Nanobody variants against a MerR family transcriptional regulator

Target, a MerR family transcriptional regulator from Gammaproteobacteria (possibly one domain of it): MTRKMQTVIRGEILEEEVVLTLGELCRVCRLPADELLVMVDEGIIEPLERGPTTQWRFHGASVRRVHRAVQLHRDLGVNWAGAALALELLEEMESLRQRLQRLEGHP

Starting nanobody, numbered sequentially along the chain: QVQLVESGGGLVQAGGSLRLSCAASGFEVEDQTMNWFRRAPGKEREFVAAITKKRGFLFYTDSVQGRFTISRDHAKNTVSLQMNSLRPEDTAVYYCAARGAGSPGSEHYWGQGTRVTVSA

All structures and binding outcomes here are computed predictions, and none has been measured.

1. With F57K in place, predicted binding is far weaker than for the starting design, which serves as the first reference. F57, in the binder's CDR2, rests against target V40, D41 and W56, whereas the lysine candidate has no reliable bound model. Lysine could in principle pair with D41, but it is probably a poor substitute for a flat, nonpolar ring beside valine and tryptophan. F57 stays.

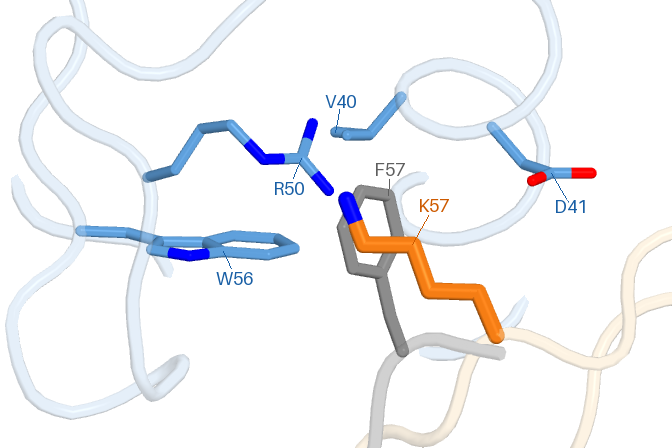
F57K beside target V40, D41, R50 and W56, with the old side chain gray, the new one orange and target residues blue. The close-ups each come from a single predicted structure, whose polar contacts are dashed; only those that persist from model to model count as bonds in the text.

2. The candidate with R99N and P104Y is severely impaired in predicted binding and is set aside. In the reference's CDR3, R99 forms a salt bridge with target D34 and lies against E35, while P104 touches target H73. Asparagine gives up arginine's charge and reach, and tyrosine adds bulk while releasing proline's constraint on the loop. The candidate cannot be placed on the target with confidence, and either replacement could be responsible.

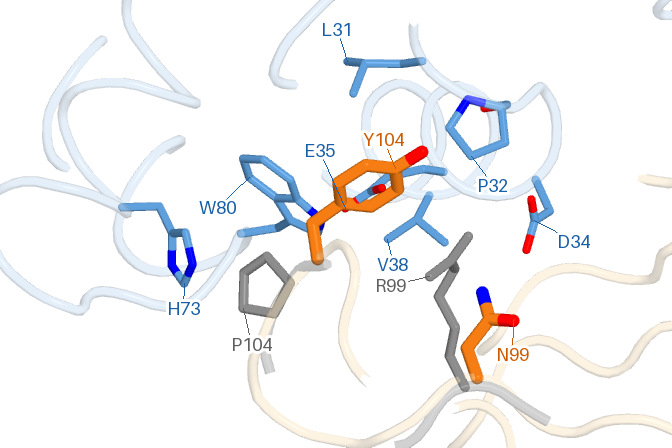
R99N and P104Y laid onto the reference pose, with target L31, P32, D34, E35, V38, H73 and W80.

3. The computed binding call for R55K with F57R is a large loss, so the reference stands. Binder R55 forms a salt bridge with target E46 and hydrogen bonds to D41 and the backbone of V40, next to the patch covered by binder F57. No dependable pose emerges for the pair. As in candidate 1, a positive charge replaces the ring at position 57, which makes F57R the likelier cause.

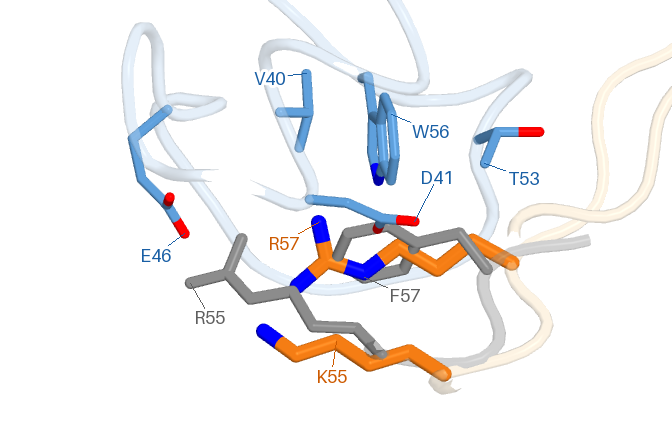
R55K and F57R with target V40, D41, E46, T53 and W56.

4. Judged against the reference, the candidate with K53Y and R99Y has a firmer predicted hold. Binder Y53 keeps the backbone hydrogen bond to target D41 and trades a salt bridge with E42 for a hydrogen bond and packing. Binder Y99 gives up the salt bridge with target D34, stays against E35, and adds contact with V38 and a hydrogen bond to W80. A ring with a polar tip plausibly suits this mixed surface, though the two replacements cannot be credited separately. Both carry forward into the new reference.

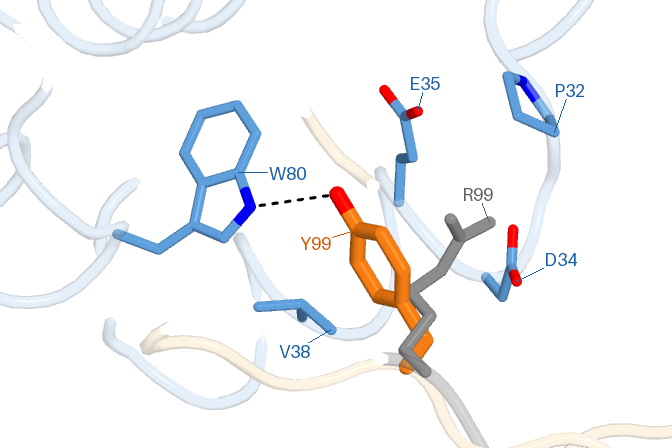
R99Y with target P32, D34, E35, V38 and W80.

5. With R55K alone, modelled binding is about the same as for the reference. Lysine keeps the hydrogen bond from its backbone to target D41, but loses the salt bridge with E46, the packing against D41 and the bonds to the target backbone. Those arginine contacts therefore seem to add little overall, which strengthens the suspicion of F57R in candidate 3. The reference keeps R55.

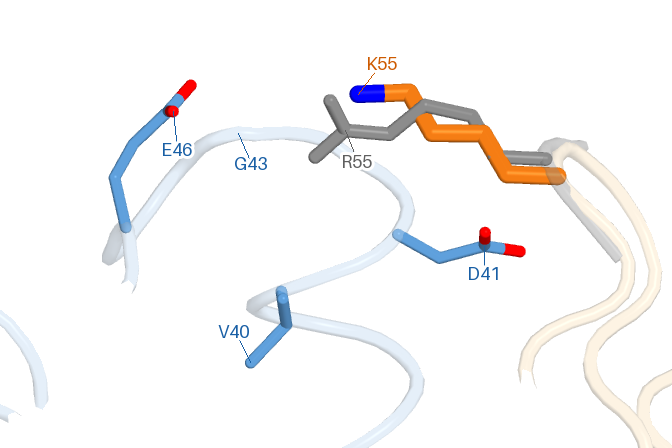
R55K with target V40, D41, G43 and E46.

6. Combining T52R with R55K badly impairs predicted binding, and neither is kept. Binder T52 fits against target L37 and D41 and hydrogen bonds to D41; the candidate's bound position is uncertain. Since R55K alone makes little difference, T52R is the probable cause. Arginine's charge complements aspartate, but its long side chain may not fit where a small threonine sits.

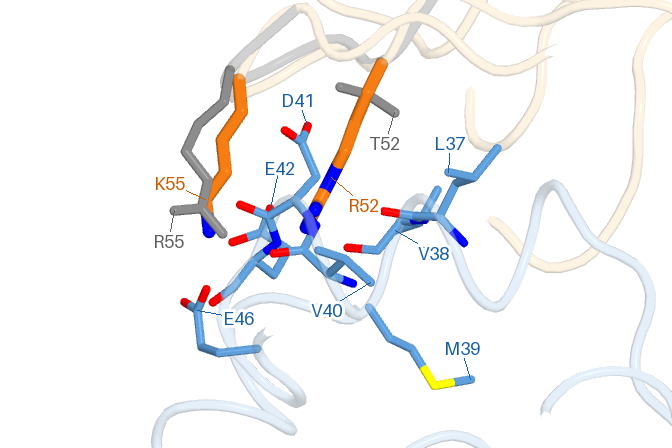
T52R and R55K laid onto the reference pose, with target L37, V38, M39, V40, D41, E42 and E46.

7. The predicted binding call for F59P is no change. Binder F59 covers target L22, A33 and L37, while proline reaches L37 and T53. Elsewhere, binder F37 and Y99 pick up target D34 and binder F47 meets target L37, but binder T52 loses L37 and R55 loses its bond to the target's D41 backbone. These shifts may offset one another, and an aromatic ring appears dispensable at position 59. The reference is unchanged.

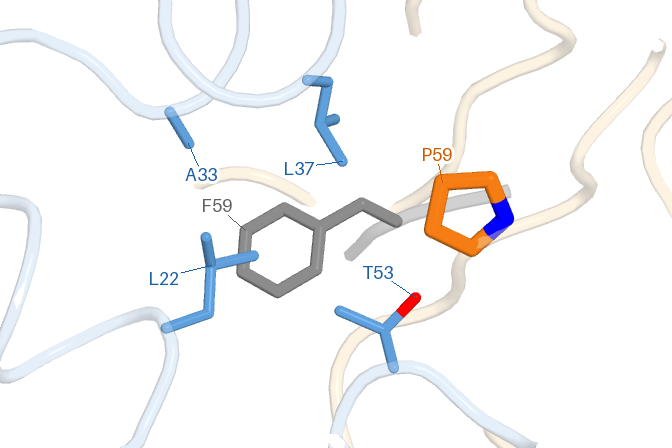
F59P with target L22, A33, L37 and T53.

8. Against the reference, the candidate with T52R and Y53G has a far looser predicted hold and is dropped. Binder T52 and Y53 normally both hydrogen bond to target D41, with Y53 also engaging E42, but this candidate yields no trustworthy complex. Crowding by arginine would fit with candidate 6. Glycine may add to the cost by removing the side chain that meets E42 and loosening CDR2.

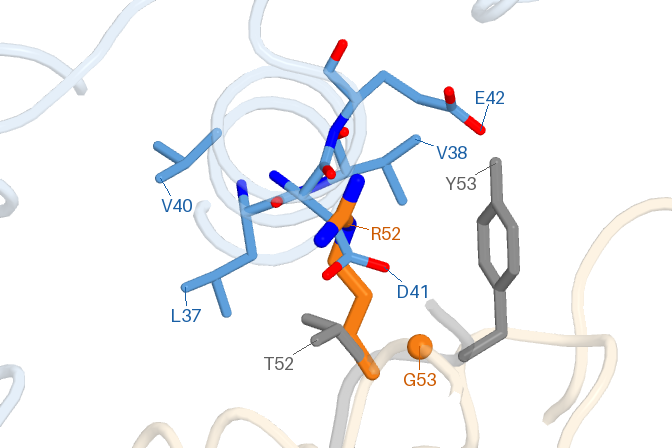
T52R and Y53G laid onto the reference pose, with target L37, V38, V40, D41 and E42.

9. With F59L in place, predicted binding is stronger than for the reference. Leucine touches target L22, A33 and L37 just as phenylalanine does, so the contacts alone do not explain the gain. One possibility is that leucine fits this aliphatic patch more comfortably than the ring while covering more of it than proline. This candidate becomes the reference.

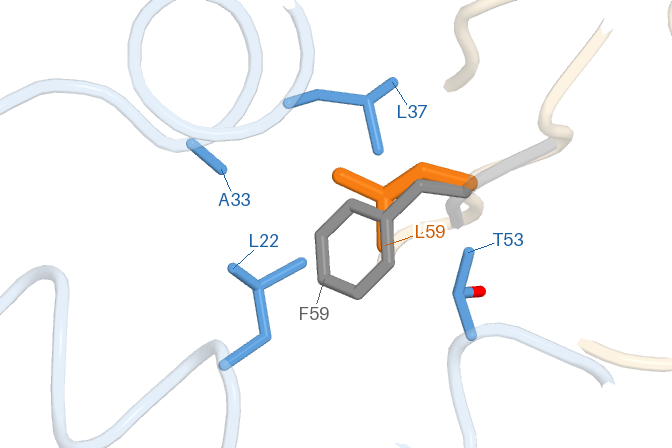
F59L with target L22, A33, L37 and T53.

10. In modelled binding, the candidate with R55S and Y99I is heavily impaired. Binder S55 hydrogen bonds to target D41 but lacks arginine's links to V40 and E46. Binder I99 touches only target D34, whereas Y99 in this reference lies against E35, V38 and W80 and hydrogen bonds to E35 and W80. Given the tolerance for R55K, losing the tyrosine probably matters more, though serine is not tested alone. Neither replacement is retained.

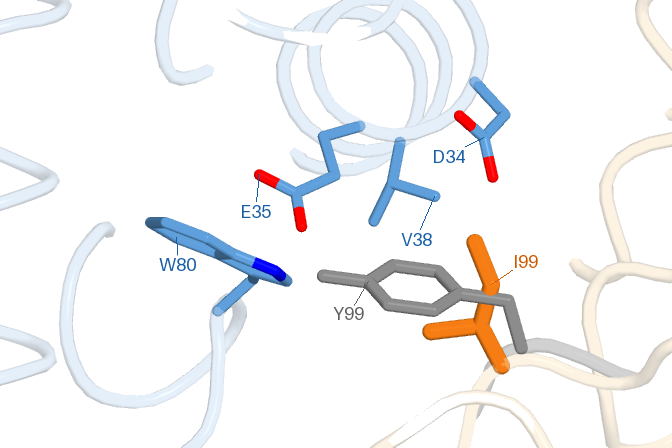
Y99I with target D34, E35, V38 and W80.

11. For G102E, the computed binding call is no change. G102 in the binder's CDR3 has no consistent contact with the target, and glutamate only grazes target N79. The position seems to lie at the rim of the interface, where an added charge can remain in water at little cost or benefit. The reference keeps G102.

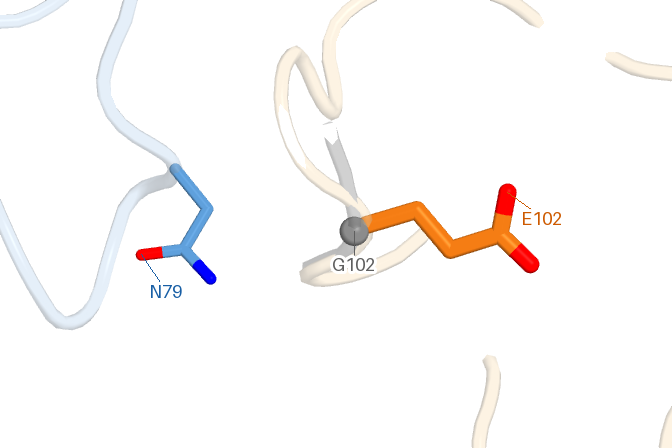
G102E with target N79.

12. Compared with the reference, the candidate with F57Y and L59I is expected to hold the target much more loosely. Binder Y57 keeps target V40 and W56 but loses D41. Binder I59 keeps target L22 and L37 and exchanges A33 for T53 and W56. Binder H108 gains packing against target D34, but binder T33 loses target V38 and R55 its bond to the V40 backbone. The added hydroxyl or isoleucine's branching near the backbone may shift the loop. Neither replacement is isolated, and neither is kept.

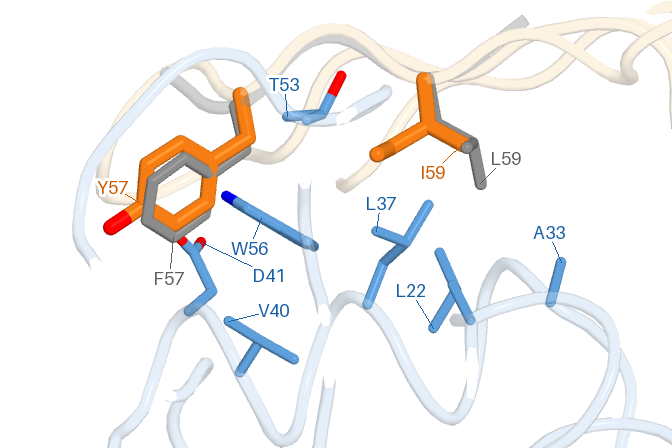
F57Y and L59I with target L22, A33, L37, V40, D41, T53 and W56.

13. With T52N and L58T in place, predicted binding is far weaker, and the reference stands. The candidate has no well-defined pose. Binder L58 hydrogen bonds to target T53 through its backbone, which threonine could in principle also do. Suspicion thus leans toward T52N: asparagine can form hydrogen bonds, but may not reproduce threonine's compact fit against target L37 and D41.

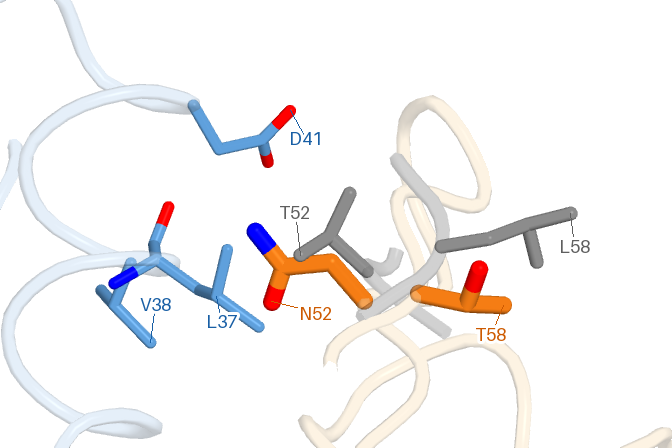
T52N and L58T with target L37, V38 and D41.

14. Predicted binding for the candidate with Y53K and P104L is improved. Binder P104 lies against target G77 and V78 in the reference, while leucine spans H73 and G77. Position 53 returns to its starting lysine, which only brushes target D41 and E42, and neighboring binder K54 now packs against both. Binder F57 gains target L37, and Y99 loses its packing against target E35. Leucine's longer nonpolar reach may help, as may the resettling of CDR2, but their shares are unknown. Both replacements enter the reference.

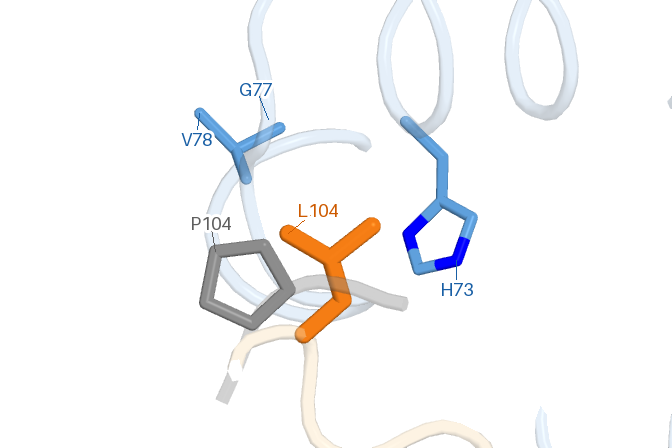
P104L with target H73, G77 and V78.

15. The modelled binding call for T52W with Y99W is a large loss, and the pair is discarded. No convincing bound arrangement is found. Tryptophan is probably too bulky for the space binder T52 occupies beside target L37 and D41. At binder position 99 it also removes the tyrosine that hydrogen bonds to target E35 and W80, so both replacements may contribute.

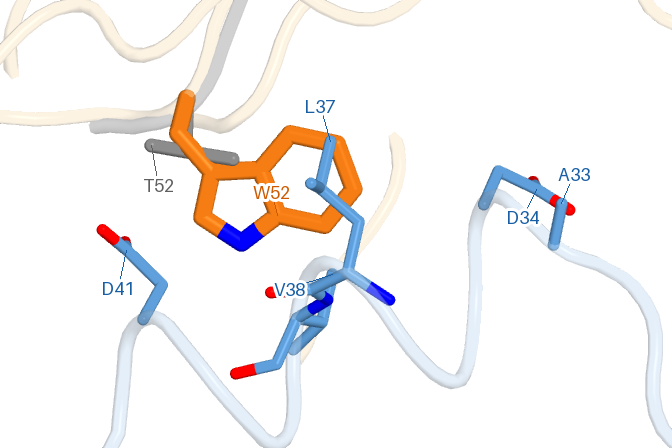
T52W laid onto the reference pose, with target A33, D34, L37, V38 and D41.

16. Judged against the reference, the T33L candidate's predicted hold is looser. T33 in the binder's CDR1 touches only target V38; leucine adds D34 and L37, and binder N35 gains a hydrogen bond to D34. However, binder F47, F57 and Y99 lose their packing against target D34, L37 and W80, respectively. The larger side chain appears to make its contacts at its neighbors' expense. T33 stays.

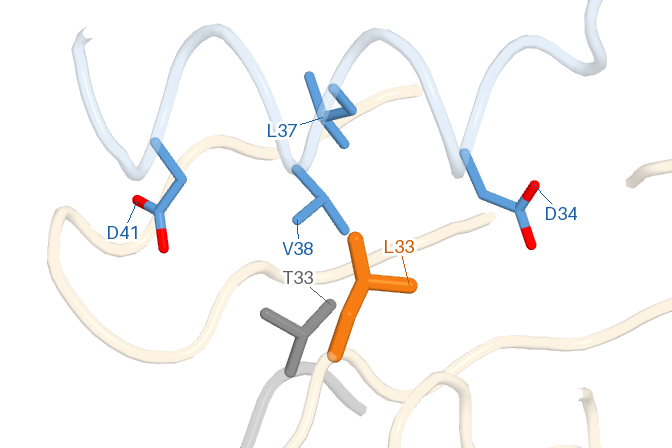
T33L with target D34, L37, V38 and D41.

17. With Y99W and L104R in place, computed binding is much weaker than for the reference. Binder W99 lies against target E35, V38 and W80 but makes none of tyrosine's hydrogen bonds. Binder R104 finds no stable partner where leucine meets target H73 and G77, and binder S106 loses its hydrogen bond to H73. Either set of losses in CDR3 could account for the result, and neither replacement carries forward.

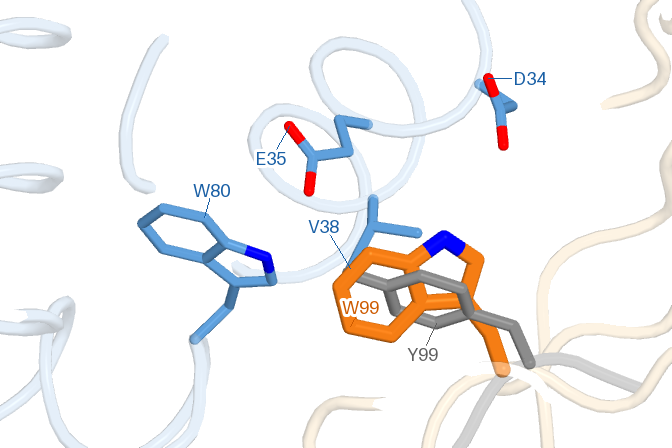
Y99W with target D34, E35, V38 and W80.

18. The candidate with T52N and G56L is greatly impaired in predicted binding and is not kept. Its placement on the target is unresolved. In the reference, binder T52 hydrogen bonds to target D41, which binder G56 only skims. The poor result shared with candidate 13 points toward T52N, although leucine could also strain a turn that relies on glycine's flexibility.

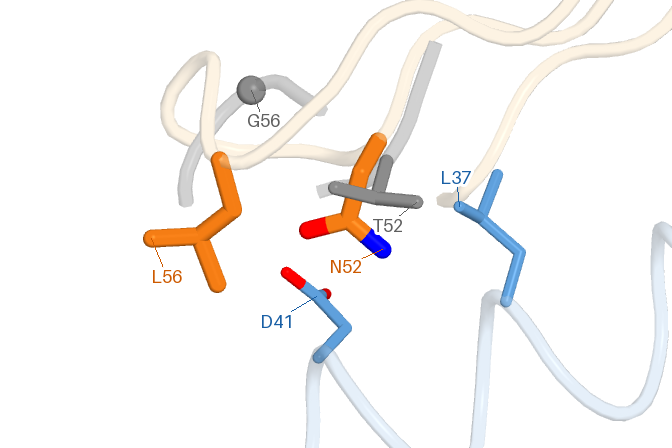
T52N and G56L laid onto the reference pose, with target L37 and D41.

19. The predicted binding call for G56A with Y99W is a large loss, leaving the reference in place. Alanine, like glycine, hardly meets target D41. Binder W99 contacts target E35 and V38 but loses the hydrogen bond to E35 and all contact with W80, while binder L104 slips off target H73. Tyrosine's hydrogen bonds are again missing, as in candidate 17, which suggests they matter, though alanine may also disturb CDR2.

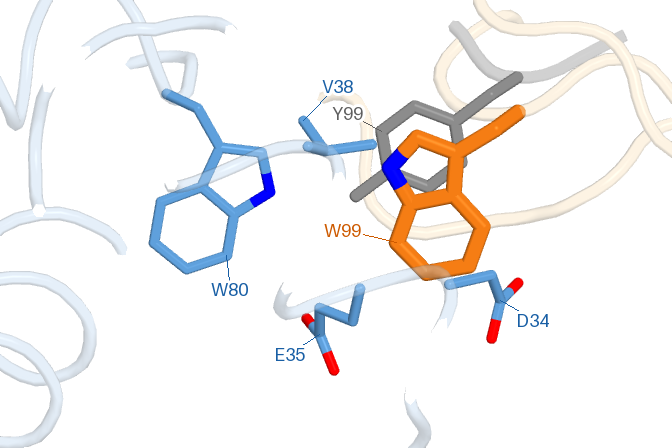
Y99W with target D34, E35, V38 and W80.

The best design overall is candidate 14, which differs from the start by F59L, R99Y and P104L. It is predicted to bind far better than the start, and its interface is modelled with confidence.

Final sequence: QVQLVESGGGLVQAGGSLRLSCAASGFEVEDQTMNWFRRAPGKEREFVAAITKKRGFLLYTDSVQGRFTISRDHAKNTVSLQMNSLRPEDTAVYYCAAYGAGSLGSEHYWGQGTRVTVSA

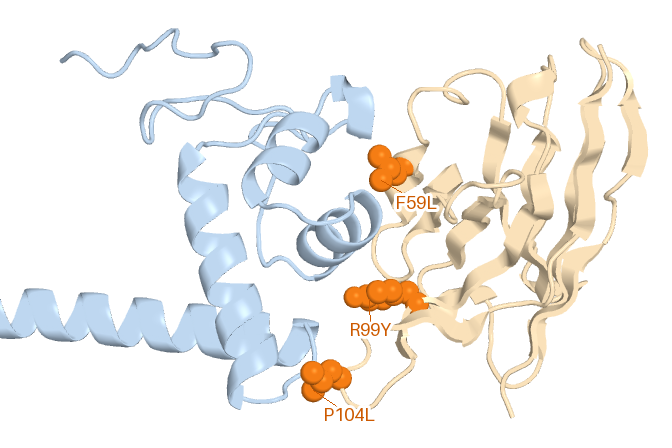
The whole final complex, with the target pale blue, the binder pale orange and the side chains that differ from the start as orange spheres.

The predictions favor a binder whose CDR2 fits closely around target D41 and the nonpolar surface beside it. That means a small hydroxyl-bearing threonine at binder position 52, phenylalanine at 57 against target L37, V40 and W56, and leucine at 59 against target L22, A33 and L37. F59L is the only gain seen in isolation. The backbones of binder K54 and R55 hydrogen bond to target D41, and their side chains pair with E42 and E46, although lysine serves about as well at 55.

In CDR3, the predictions favor tyrosine at 99, which combines packing against target V38 and W80 with hydrogen bonds to E35 and W80, and a nonpolar leucine at 104 beside target H73 and G77. Binder S106 and H108 add hydrogen bonds to target H73 and D34, respectively, and in CDR1 the small T33 is preferred to leucine.

The predictions disfavor a positive charge at binder position 57 and, on evidence from paired replacements only, larger residues at 52 or 56 and tryptophan or isoleucine at 99. Although the site is rich in acidic residues, side-chain fit appears to count for more than added positive charge.